Side-chain substitutions in a minibinder for a bacterial isoprenyl transferase

This site on a bacterial isoprenyl transferase poses a problem of mixed chemistry. Nonpolar side chains lie among charged ones and stretches of exposed loop backbone, so a binder must cover greasy surface while making up for the water it strips from polar groups. None of the binders here has been made or assayed, and all structures and binding outcomes are computed.

Target sequence: MTQELILRAPETFITDSPAALDTARPPLPTHLAVILDGNRRWADRLGLPAADGYRAGGRNVHALLSWCEETGIPFVTLWPLSTENLQRDAGELRDLLAVIGDVFDELAACGRWRLHVIGDLTQLPPATAERIRAAQQRTAHARGLDVNIAVAYSGRLDLLHAVRSLIAEHVAAGTVEQLLAQLSPELIASRLYTAGQPEPDLVIRTSGEQRLSNFMLWQTAFSEFYFTPTCWPDFGRDDFEQAIDAYGKRARRFGK

The starting binder has 63 residues and two helices: MRREKTLRERYLEAMKDAYRAYRELKDSDTPEGREAKRRWQEALRAYKEVMALERFLARLLGR

Modelled complex:
């Protein structure tokens, strides 16, 4: 079987038949992003310390990635820690960082998925940053999912850093006029943490808030958004399937 | 114990290999860097087409 056969096989059948559209499988996202919200709210509702919410949330990450793997979604981004979260109580932050480190270690030990940390690791204790970098390095040759884990991440700072990187590079080379002539959305995207990956097709946010809160601002310009009141520790297979189903219905309407 | 990989799984792995090669050269304005980018983009497109073909064949075969 060759790429030419795959490329041309059922083109007319898929695009030209209203009856085929009624029976078509909805498209799937190529890149799923999840804002993992509601761990503290979950724990509070149960009368538990916030740390128990963080641990429950951490436990749920492997399940989500397994569902993505089974479905065929090849890129996933998770946002467990924003720059704003760094202002939490020192004890809570320490507990959250410990859980994040444990998740990195567990996913790396799994061995199937390539981990990418995105964010400003200089904002973290050095031991935590080294633990995270080691997990990323350990998975560099994994051939399954690519998983971005956004730690100490903010979308505006991602974009600002990309622009500064371009300017600094061209100032040093004496090529600022060339930069001005060549500046494009693609050039800016080439310096973001997620450079080279397809942009997220679907963003899920748990725990009821209906906003991005400074998540991947540039990369999500054309994403579908799915908001659920379910807190992250309770987000199960049925919630995942509902989000994928909703995406498929919306994407099919655009015909792409 | 060994399970045969599906067509989609084989294309996924090939696409990920191309992505990895691209990432190693990504800021290179060399012929090697440009070729790695082209191969990556082609492999990603091929993977998407295999996913689409799988969905088409599933419809055809008895659902």
């Amino acid at each position: 079987m060759t790429q030419e056969l795959i490329l041309r096989a059922p083109e007319t059948f898929i695009t030209d038949s209203p009856a085929a559209l009624d029976t078509a499988r909805p498209p799937l996202p190529t890149h799923l992003a999840v804002i993992l919200d509601g761990n503290r709210r979950w724990a509070d509702r149960l009368g538990l310390p916030a740390a128990d919410g963080y641990r429950a949330g951490g436990r749920n990450v492997h399940a989500l990635l397994s569902w993505c793997e089974e479905t065929g979604i090849p890129f996933v981004t998770l946002w467990p820690l924003s720059t704003e979260n760094l202002q939490r109580d020192a004890g809570e932050l320490r507990d959250l960082l410990a859980v994040i480190g444990d998740v990195f270690d567990e996913l790396a030990a799994c061995g199937r998925w390539r981990l990418h940390v995105i964010g400003d690791l200089t904002q973290l204790p050095p031991a935590t940053a080294e633990r995270i970098r080691a997990a990323q390095q350990r998975t560099a040759h994994a051939r399954g999912l690519d998983v971005n884990i956004a730690v100490a991440y903010s979308g505006r700072l991602d974009l600002l850093h990309a622009v500064r990187s371009l300017i600094a590079e061209h100032v040093a080379a004496g090529t600022v006029e060339q930069l001005l002539a060549q500046l494009s959305p693609e050039l800016i995207a080439s310096r973001l943490y997620t450079a080279g990956q397809p942009e997220p097709d679907l963003v899920i946010r748990t725990s009821g808030e209906q906003r991005l809160s400074n998540f991947m601002l540039w990369q999500t310009a054309f994403s579908e958004f799915y908001f659920t009141p379910t807190c992250w520790p309770d987000f199960g297979r049925d919630d995942f399937e509902q989000a994928i189903d909703a995406y498929g219905k919306r994407a099919r309407r655009f015909g792409k | 114990m060994r399970r045969e990989k599906t067509l989609r799984e084989r294309y996924l792995e090939a696409m990920k290999d191309a992505y990895r090669a691209y990432r190693e050269l990504k800021d290179s304005d060399t012929p090697e860097g440009r070729e790695a980018k082209r191969r990556w983009q082609e492999a990603l497109r091929a993977y998407k087409e295999v996913m689409a073909l799988e969905r088409f064949l599933a419809r055809l075969l008895g659902r």

Each candidate is built on the best design so far, called the incumbent, and compared with it. Substitutions carry forward only when their candidate becomes the incumbent.

How would M15I with R45L change the interaction with the target? Binder M15, in helix 1, rests against target P74 and F75, while R45, in helix 2, has no lasting partner.

Prediction: They would weaken it greatly. No reliable bound arrangement emerges. Branched isoleucine may fit poorly where flexible methionine lies, although R45L could also contribute.

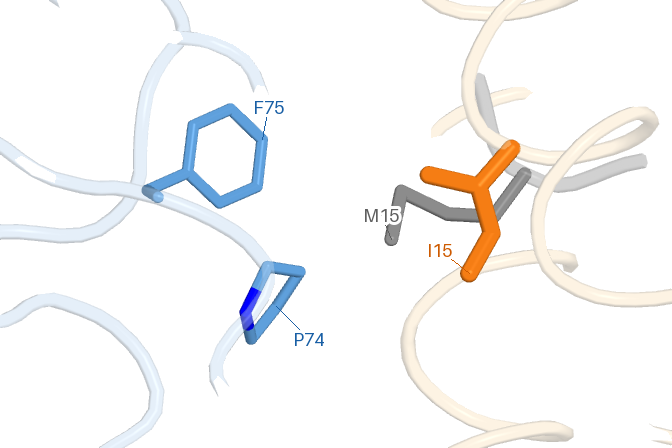
M15I is overlaid on the incumbent's pose beside target P74 and F75, with the old side chain gray, the new one orange and target residues blue. The close-ups each come from a single predicted structure, whose polar contacts are dashed; some don't hold up in repeat predictions, and the text doesn't count them.

Does R20E with K48L leave binding unchanged? Binder R20, in helix 1, sits near the similarly charged target R143, and binder K48, in helix 2, touches target T30.

Prediction: No, binding drops sharply. The binder cannot be placed with confidence. An acid near target R143 looks attractive on paper, so simple charge matching does not explain the result, and neither substitution can be singled out.

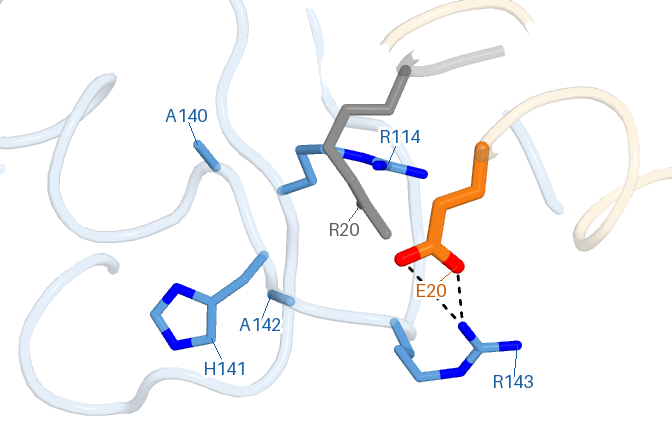
R20E is shown with target R114, A142 and R143.

How does the candidate with Y19K and R20Y stack up against the incumbent? In binder helix 1, Y19 lies against target F75 and Q197, while R20 is near target R143.

Prediction: Far behind it. Its position on the target is uncertain. Lysine probably cannot replace a broad ring against target F75, and a tyrosine one position along does not rescue the candidate.

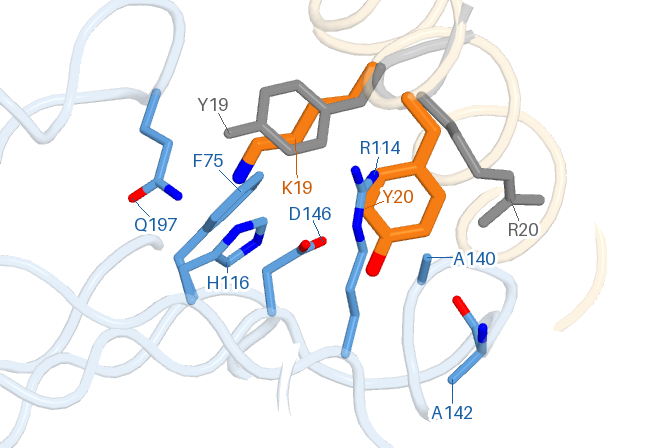
Y19K and R20Y are overlaid on the incumbent's pose near target F75, R114 and Q197.

How do M15W and R63G change affinity? Binder M15 contacts target P74 and F75, while R63, at the binder's tail, makes no stable contact.

Prediction: They probably lower it greatly. No dependable complex forms in the model. Tryptophan may be too bulky here. Together with M15I, this suggests that shape matters beyond greasiness, though both candidates carry a second substitution.

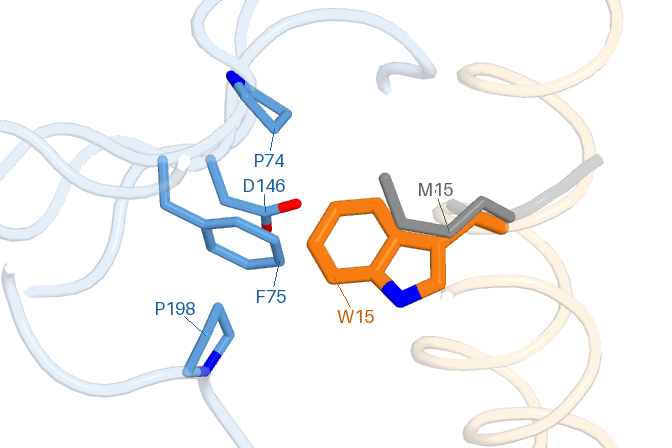
M15W is overlaid on the incumbent's pose near target P74, F75, D146 and P198.

Does K26I bring about stronger binding than the incumbent's? K26 sits in the loop between the binder's helices, without a regular target partner.

Prediction: Yes, much stronger. Binder I26 settles against target A195, binder L12 meets target G144, and binder R20 no longer crowds target R143. A nonpolar side chain probably turns this loop into an extra anchor. This candidate becomes the incumbent.

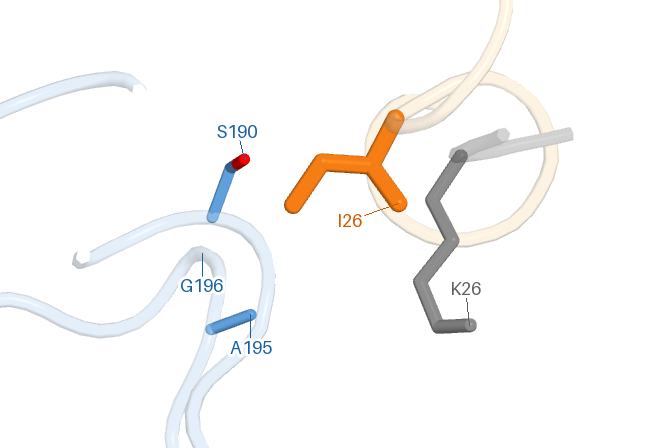
K26I is shown with target S190, A195 and G196.

Is binding lower or higher after R20A? Binder R20 now hydrogen-bonds to the backbone of target A142 but lies near the positive target R114.

Prediction: Neither, it is essentially the same. Alanine only grazes target R114. Binder K16 gains contact with target R143, and binder R23 loses a hydrogen bond to the target A195 backbone. Relief of repulsion may offset the lost bonding. The incumbent stays.

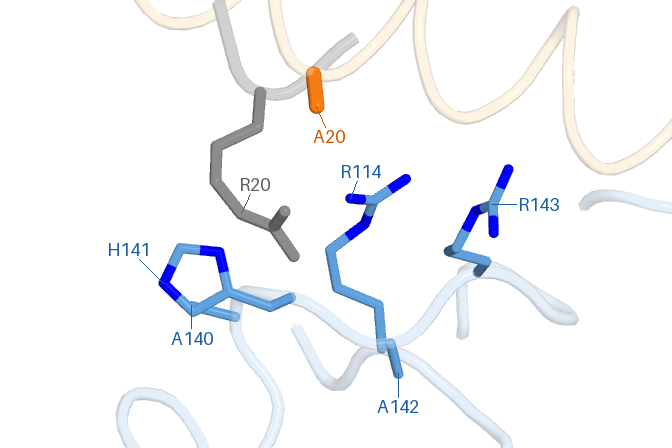
R20A is shown with target R114, A142 and R143.

How would R20A together with M51L change the interaction? Binder R20 still lies by target R114 and A142, and binder M51, in helix 2, presses against target L28 and G72.

Prediction: They would strengthen it. Binder A20 skims target R114, and binder L51 keeps methionine's partners. Binder R55 gains a hydrogen bond to the target P26 backbone, while binder R8 leaves target G72. Since R20A alone is neutral, M51L likely supplies the gain, perhaps by filling the same space with a less flexible side chain. Both substitutions carry forward.

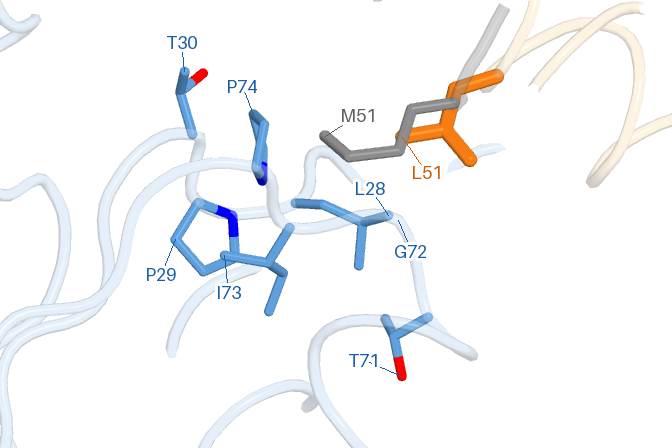
M51L is shown with target L28, G72 and P74.

Does D27T with F56E leave binding unchanged? D27, in the binder's loop, touches target R191, and binder F56, in helix 2, lies against target A24 and R25.

Prediction: No, binding goes up. Binder T27 stays against target R191, while E56 keeps contact with target R25 and adds a salt bridge to it. That charge pairing is a plausible cause, but threonine may share the credit. Both substitutions join the incumbent.

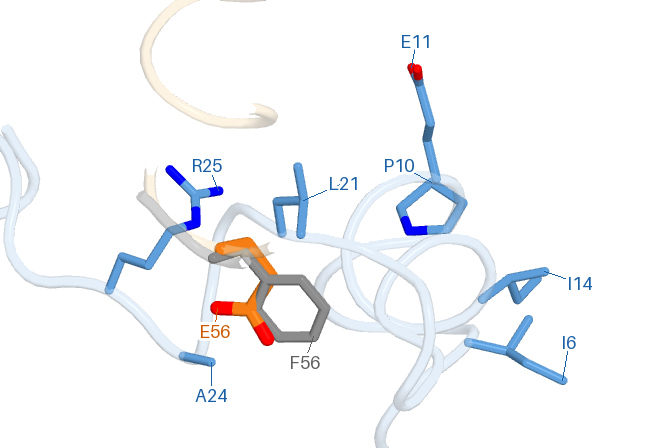
F56E is shown with target L21, A24 and R25.

How does the candidate with E13D and L53Y compare with the incumbent? Binder E13, in helix 1, lies along target R143 and forms a salt bridge with it. Binder L53, in helix 2, has no consistent partner.

Prediction: Behind it. Binder D13 keeps the bridge and adds a backbone hydrogen bond to target R143, binder Y53 reaches target F13, and binder L44 meets target P198. However, binder K16 loses contacts with target P74, R114 and R143. The shorter acid may pull helix 1 out of position.

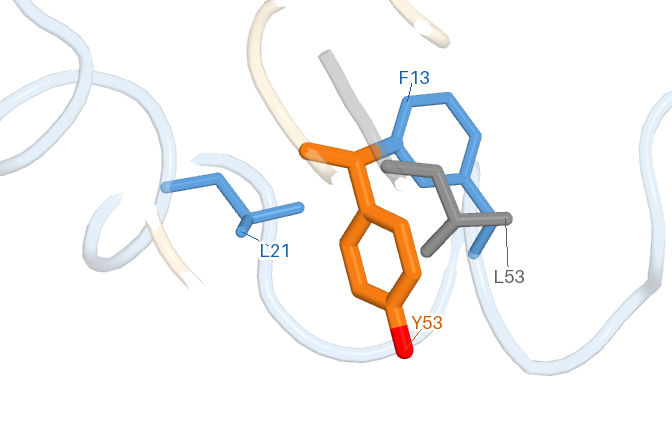
L53Y is shown with target F13 and L21.

How do R23V and R55P change affinity? Binder R23, in helix 1, hydrogen-bonds to target H116. Binder R55, in helix 2, bonds to the target P26 backbone and rests against target L28 and, despite their shared charge, R25.

Prediction: They probably lower it steeply. The binder shifts, leaving V23 without a partner and P55 against target P27. Its N-terminal end finds new contacts, but binder E13 no longer lies along target R143. Proline likely distorts helix 2, and neither new side chain can donate a hydrogen bond.

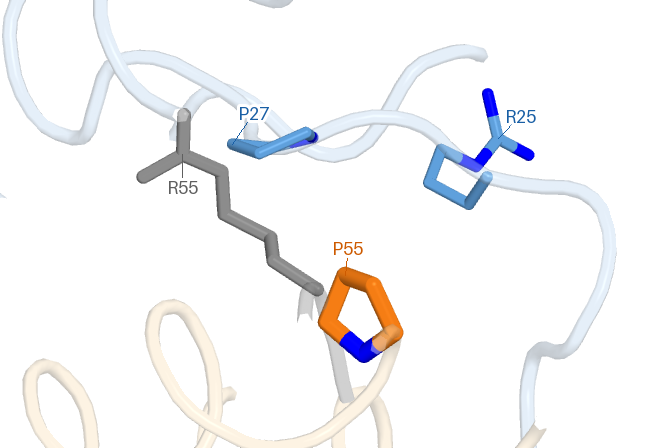
R55P is shown near target R25 and P27, with the incumbent overlaid on the candidate's pose.

Does E13D with D17L produce stronger binding? E13 and D17 sit in binder helix 1 and form salt bridges with target R143.

Prediction: No, binding weakens. Binder D13 retains its bridge but not its packing, and L17 finds no partner. Binder K16 again loses contacts with target P74 and R114. Both E13D candidates share that loss, hinting that glutamate's length matters, though neither isolates it.

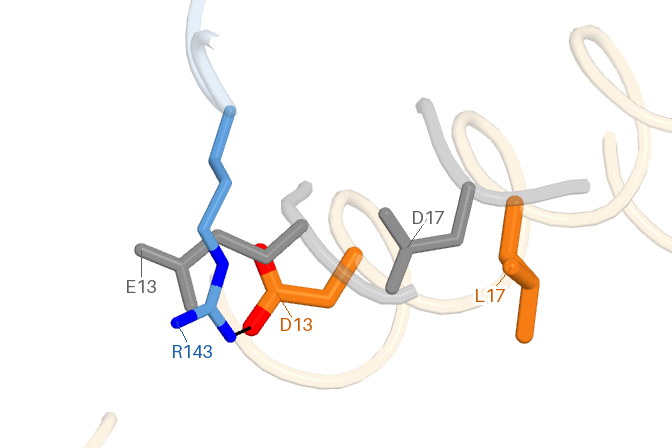
E13D and D17L are shown with target R143.

Is binding lower or higher after W40I? Binder W40, in helix 2, covers target F75 and P198 and hydrogen-bonds to the target G196 backbone.

Prediction: Much lower. The model gives no trustworthy placement. Isoleucine has neither tryptophan's wide face nor its ring NH, so it probably forfeits both packing and hydrogen bonding.

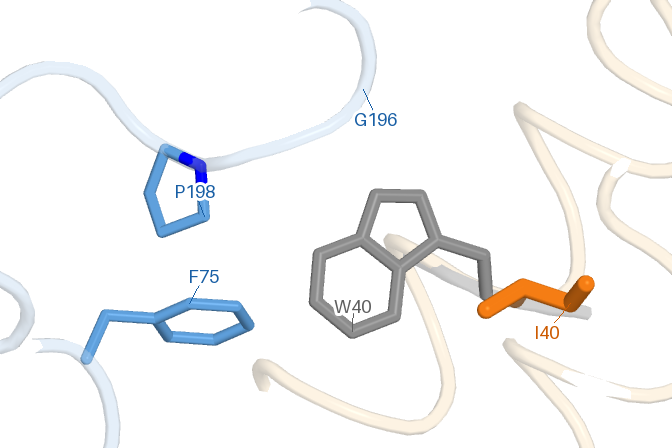
W40I is overlaid on the incumbent's pose near target F75, G196 and P198.

How would R23L with T27D change the interaction? Binder R23 hydrogen-bonds to target H116, and binder T27 leans on target R191.

Prediction: They would weaken it. Leucine only brushes target A195, and aspartate hardly reaches target S190 and R191. Binder K16, Y19 and I26 also lose some packing. The missing bond to target H116 may loosen this region, and the restored acid forms no compensating salt bridge.

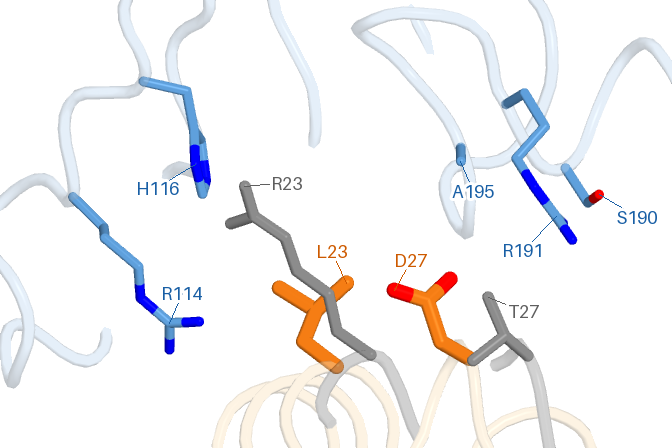
R23L and T27D are shown with target H116, S190, R191 and A195.

Does L44V leave binding unchanged? Binder L44, in helix 2, makes only glancing contact with target T30 and P198.

Prediction: No, binding falls a long way. Valine loses touch with the target and the binder shifts, giving up contacts with target E70 and R143. Leucine's light contacts do not explain so large an effect. It may support neighbouring binder side chains, or valine may suit the helix less well.

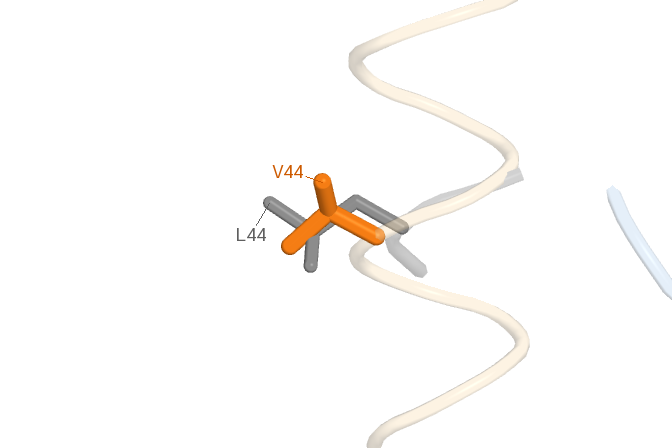
L44V is shown with the incumbent overlaid on the candidate's pose and no target residue near enough to draw.

Where does the Y19S candidate stand against the incumbent? Binder Y19, in helix 1, now nestles among target F75, D146, G196 and Q197 and hydrogen-bonds to the last of these.

Prediction: Far behind it. Serine scarcely reaches target F75 and G196. The binder settles differently and picks up contacts with target G144, G196 and Q197, but its K16 loses contacts with target R114, R143 and D146. A hydroxyl alone seems insufficient, and the ring probably fills a space that neither serine nor lysine can.

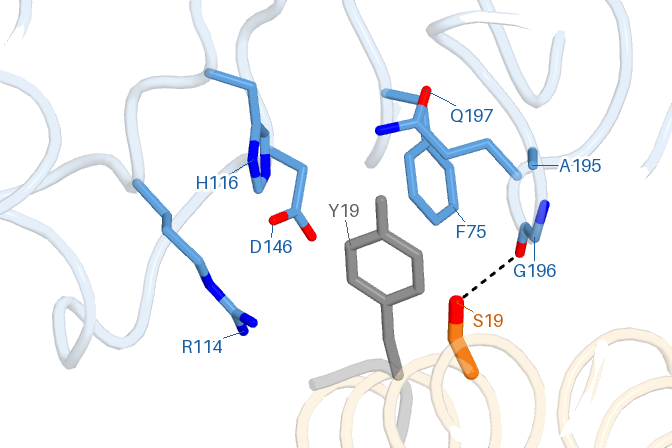
Y19S is shown with target F75, D146, G196 and Q197.

How do L51Q and E56M change affinity? In helix 2, binder L51 sits against target L28 and G72, and binder E56 pairs with target R25.

Prediction: They probably lower it greatly. Glutamine hydrogen-bonds to the target L28 backbone, while methionine has no stable partner. The binder moves, and its R8 trades the backbone of target E70 for that of target R25 and P26. The new hydrogen bonds apparently cannot repay the lost nonpolar packing and salt bridge.

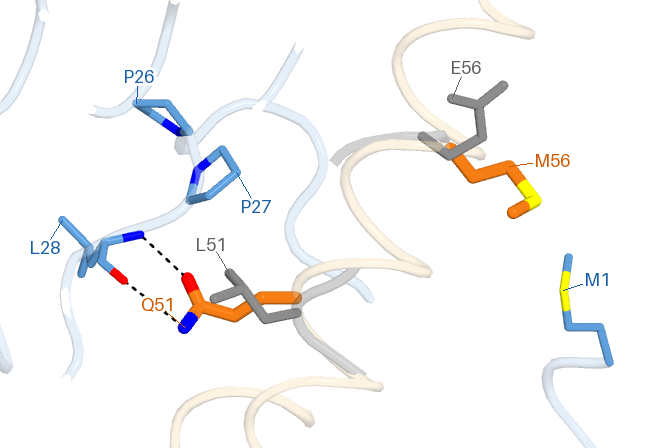
L51Q and E56M are shown near target P26, P27 and L28, with the incumbent overlaid on the candidate's pose.

Does Y22T with E56Y bring about stronger binding? Binder Y22, in helix 1, lies over target G196, and binder E56 forms its salt bridge with target R25.

Prediction: No, binding becomes much weaker. Neither new side chain keeps hold of the target. The binder slides, bringing its L12 against target P74 and its R23 near the positive target R114, while its E13 stops lying along target R143. Losing the ring, the salt bridge or both may be responsible.

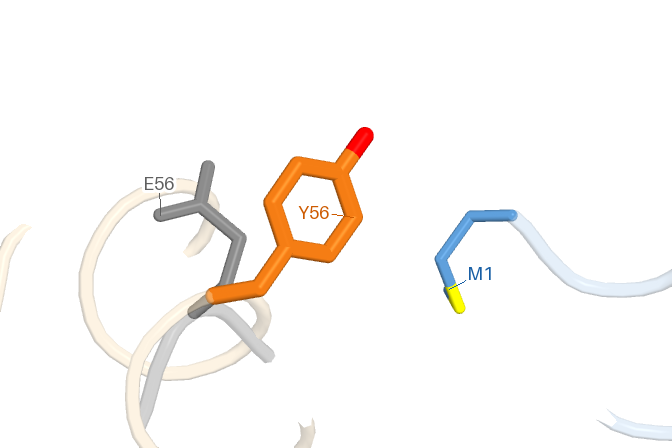
E56Y is shown near target M1, with the incumbent overlaid on the candidate's pose.

Is binding lower or higher after T27R and A52T? Binder T27, in the loop, rests on target R191, and binder A52, in helix 2, just grazes target R25.

Prediction: Neither, it is about the same. Binder R27 hydrogen-bonds to target S165 and forms a salt bridge with target E169, but also lies against the positive target R191. Binder T52 has no regular partner, and binder R59 meets target T23. Repulsion may cancel the new attractions. The incumbent stays.

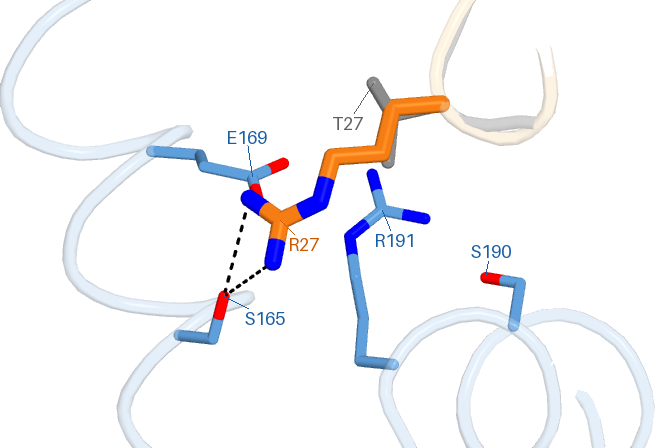
T27R is shown with target S165, E169, S190 and R191.

The best design overall carries R20A, K26I, D27T, M51L and F56E. It is predicted to bind far better than the starting binder, and its interface is modelled with confidence.

Final sequence: MRREKTLRERYLEAMKDAYAAYRELITSDTPEGREAKRRWQEALRAYKEVLALERELARLLGR

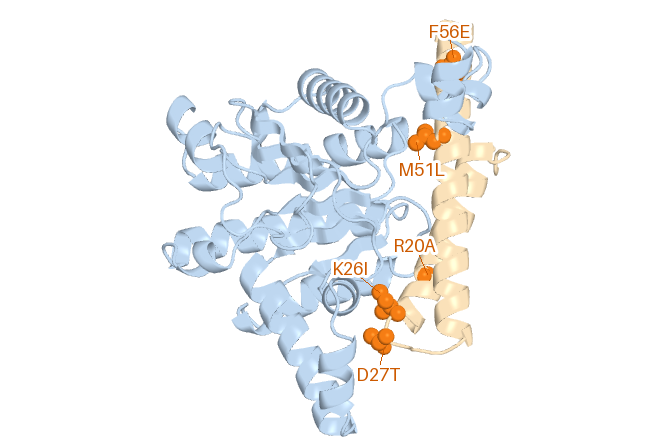
The final complex has the target in pale blue and the binder in pale orange, with side chains that differ from the start as orange spheres.

The predictions favor a nonpolar and aromatic core, with binder M15, Y19, Y22, W40 and Y47 covering target P74, F75 and G196 to P198. They also favor isoleucine at binder position 26 against target A195, leucine at 51 against target L28, and leucine at 44, perhaps as internal support.

Around that core they favor polar side chains with specific partners: binder E13 and D17 for target R143, binder K16 for target D146, binder R23 for target H116, and binder E56 for target R25. Binder position 20 accepts alanine or arginine, and 27 threonine or arginine.

The clearest predicted penalties come from shrinking binder Y19, W40 or L44. Paired substitutions also argue, less directly, against reshaping binder M15, shortening its E13, removing its acid at 56 or putting proline into helix 2. New contacts at the edge are not expected to make up for a disturbed core.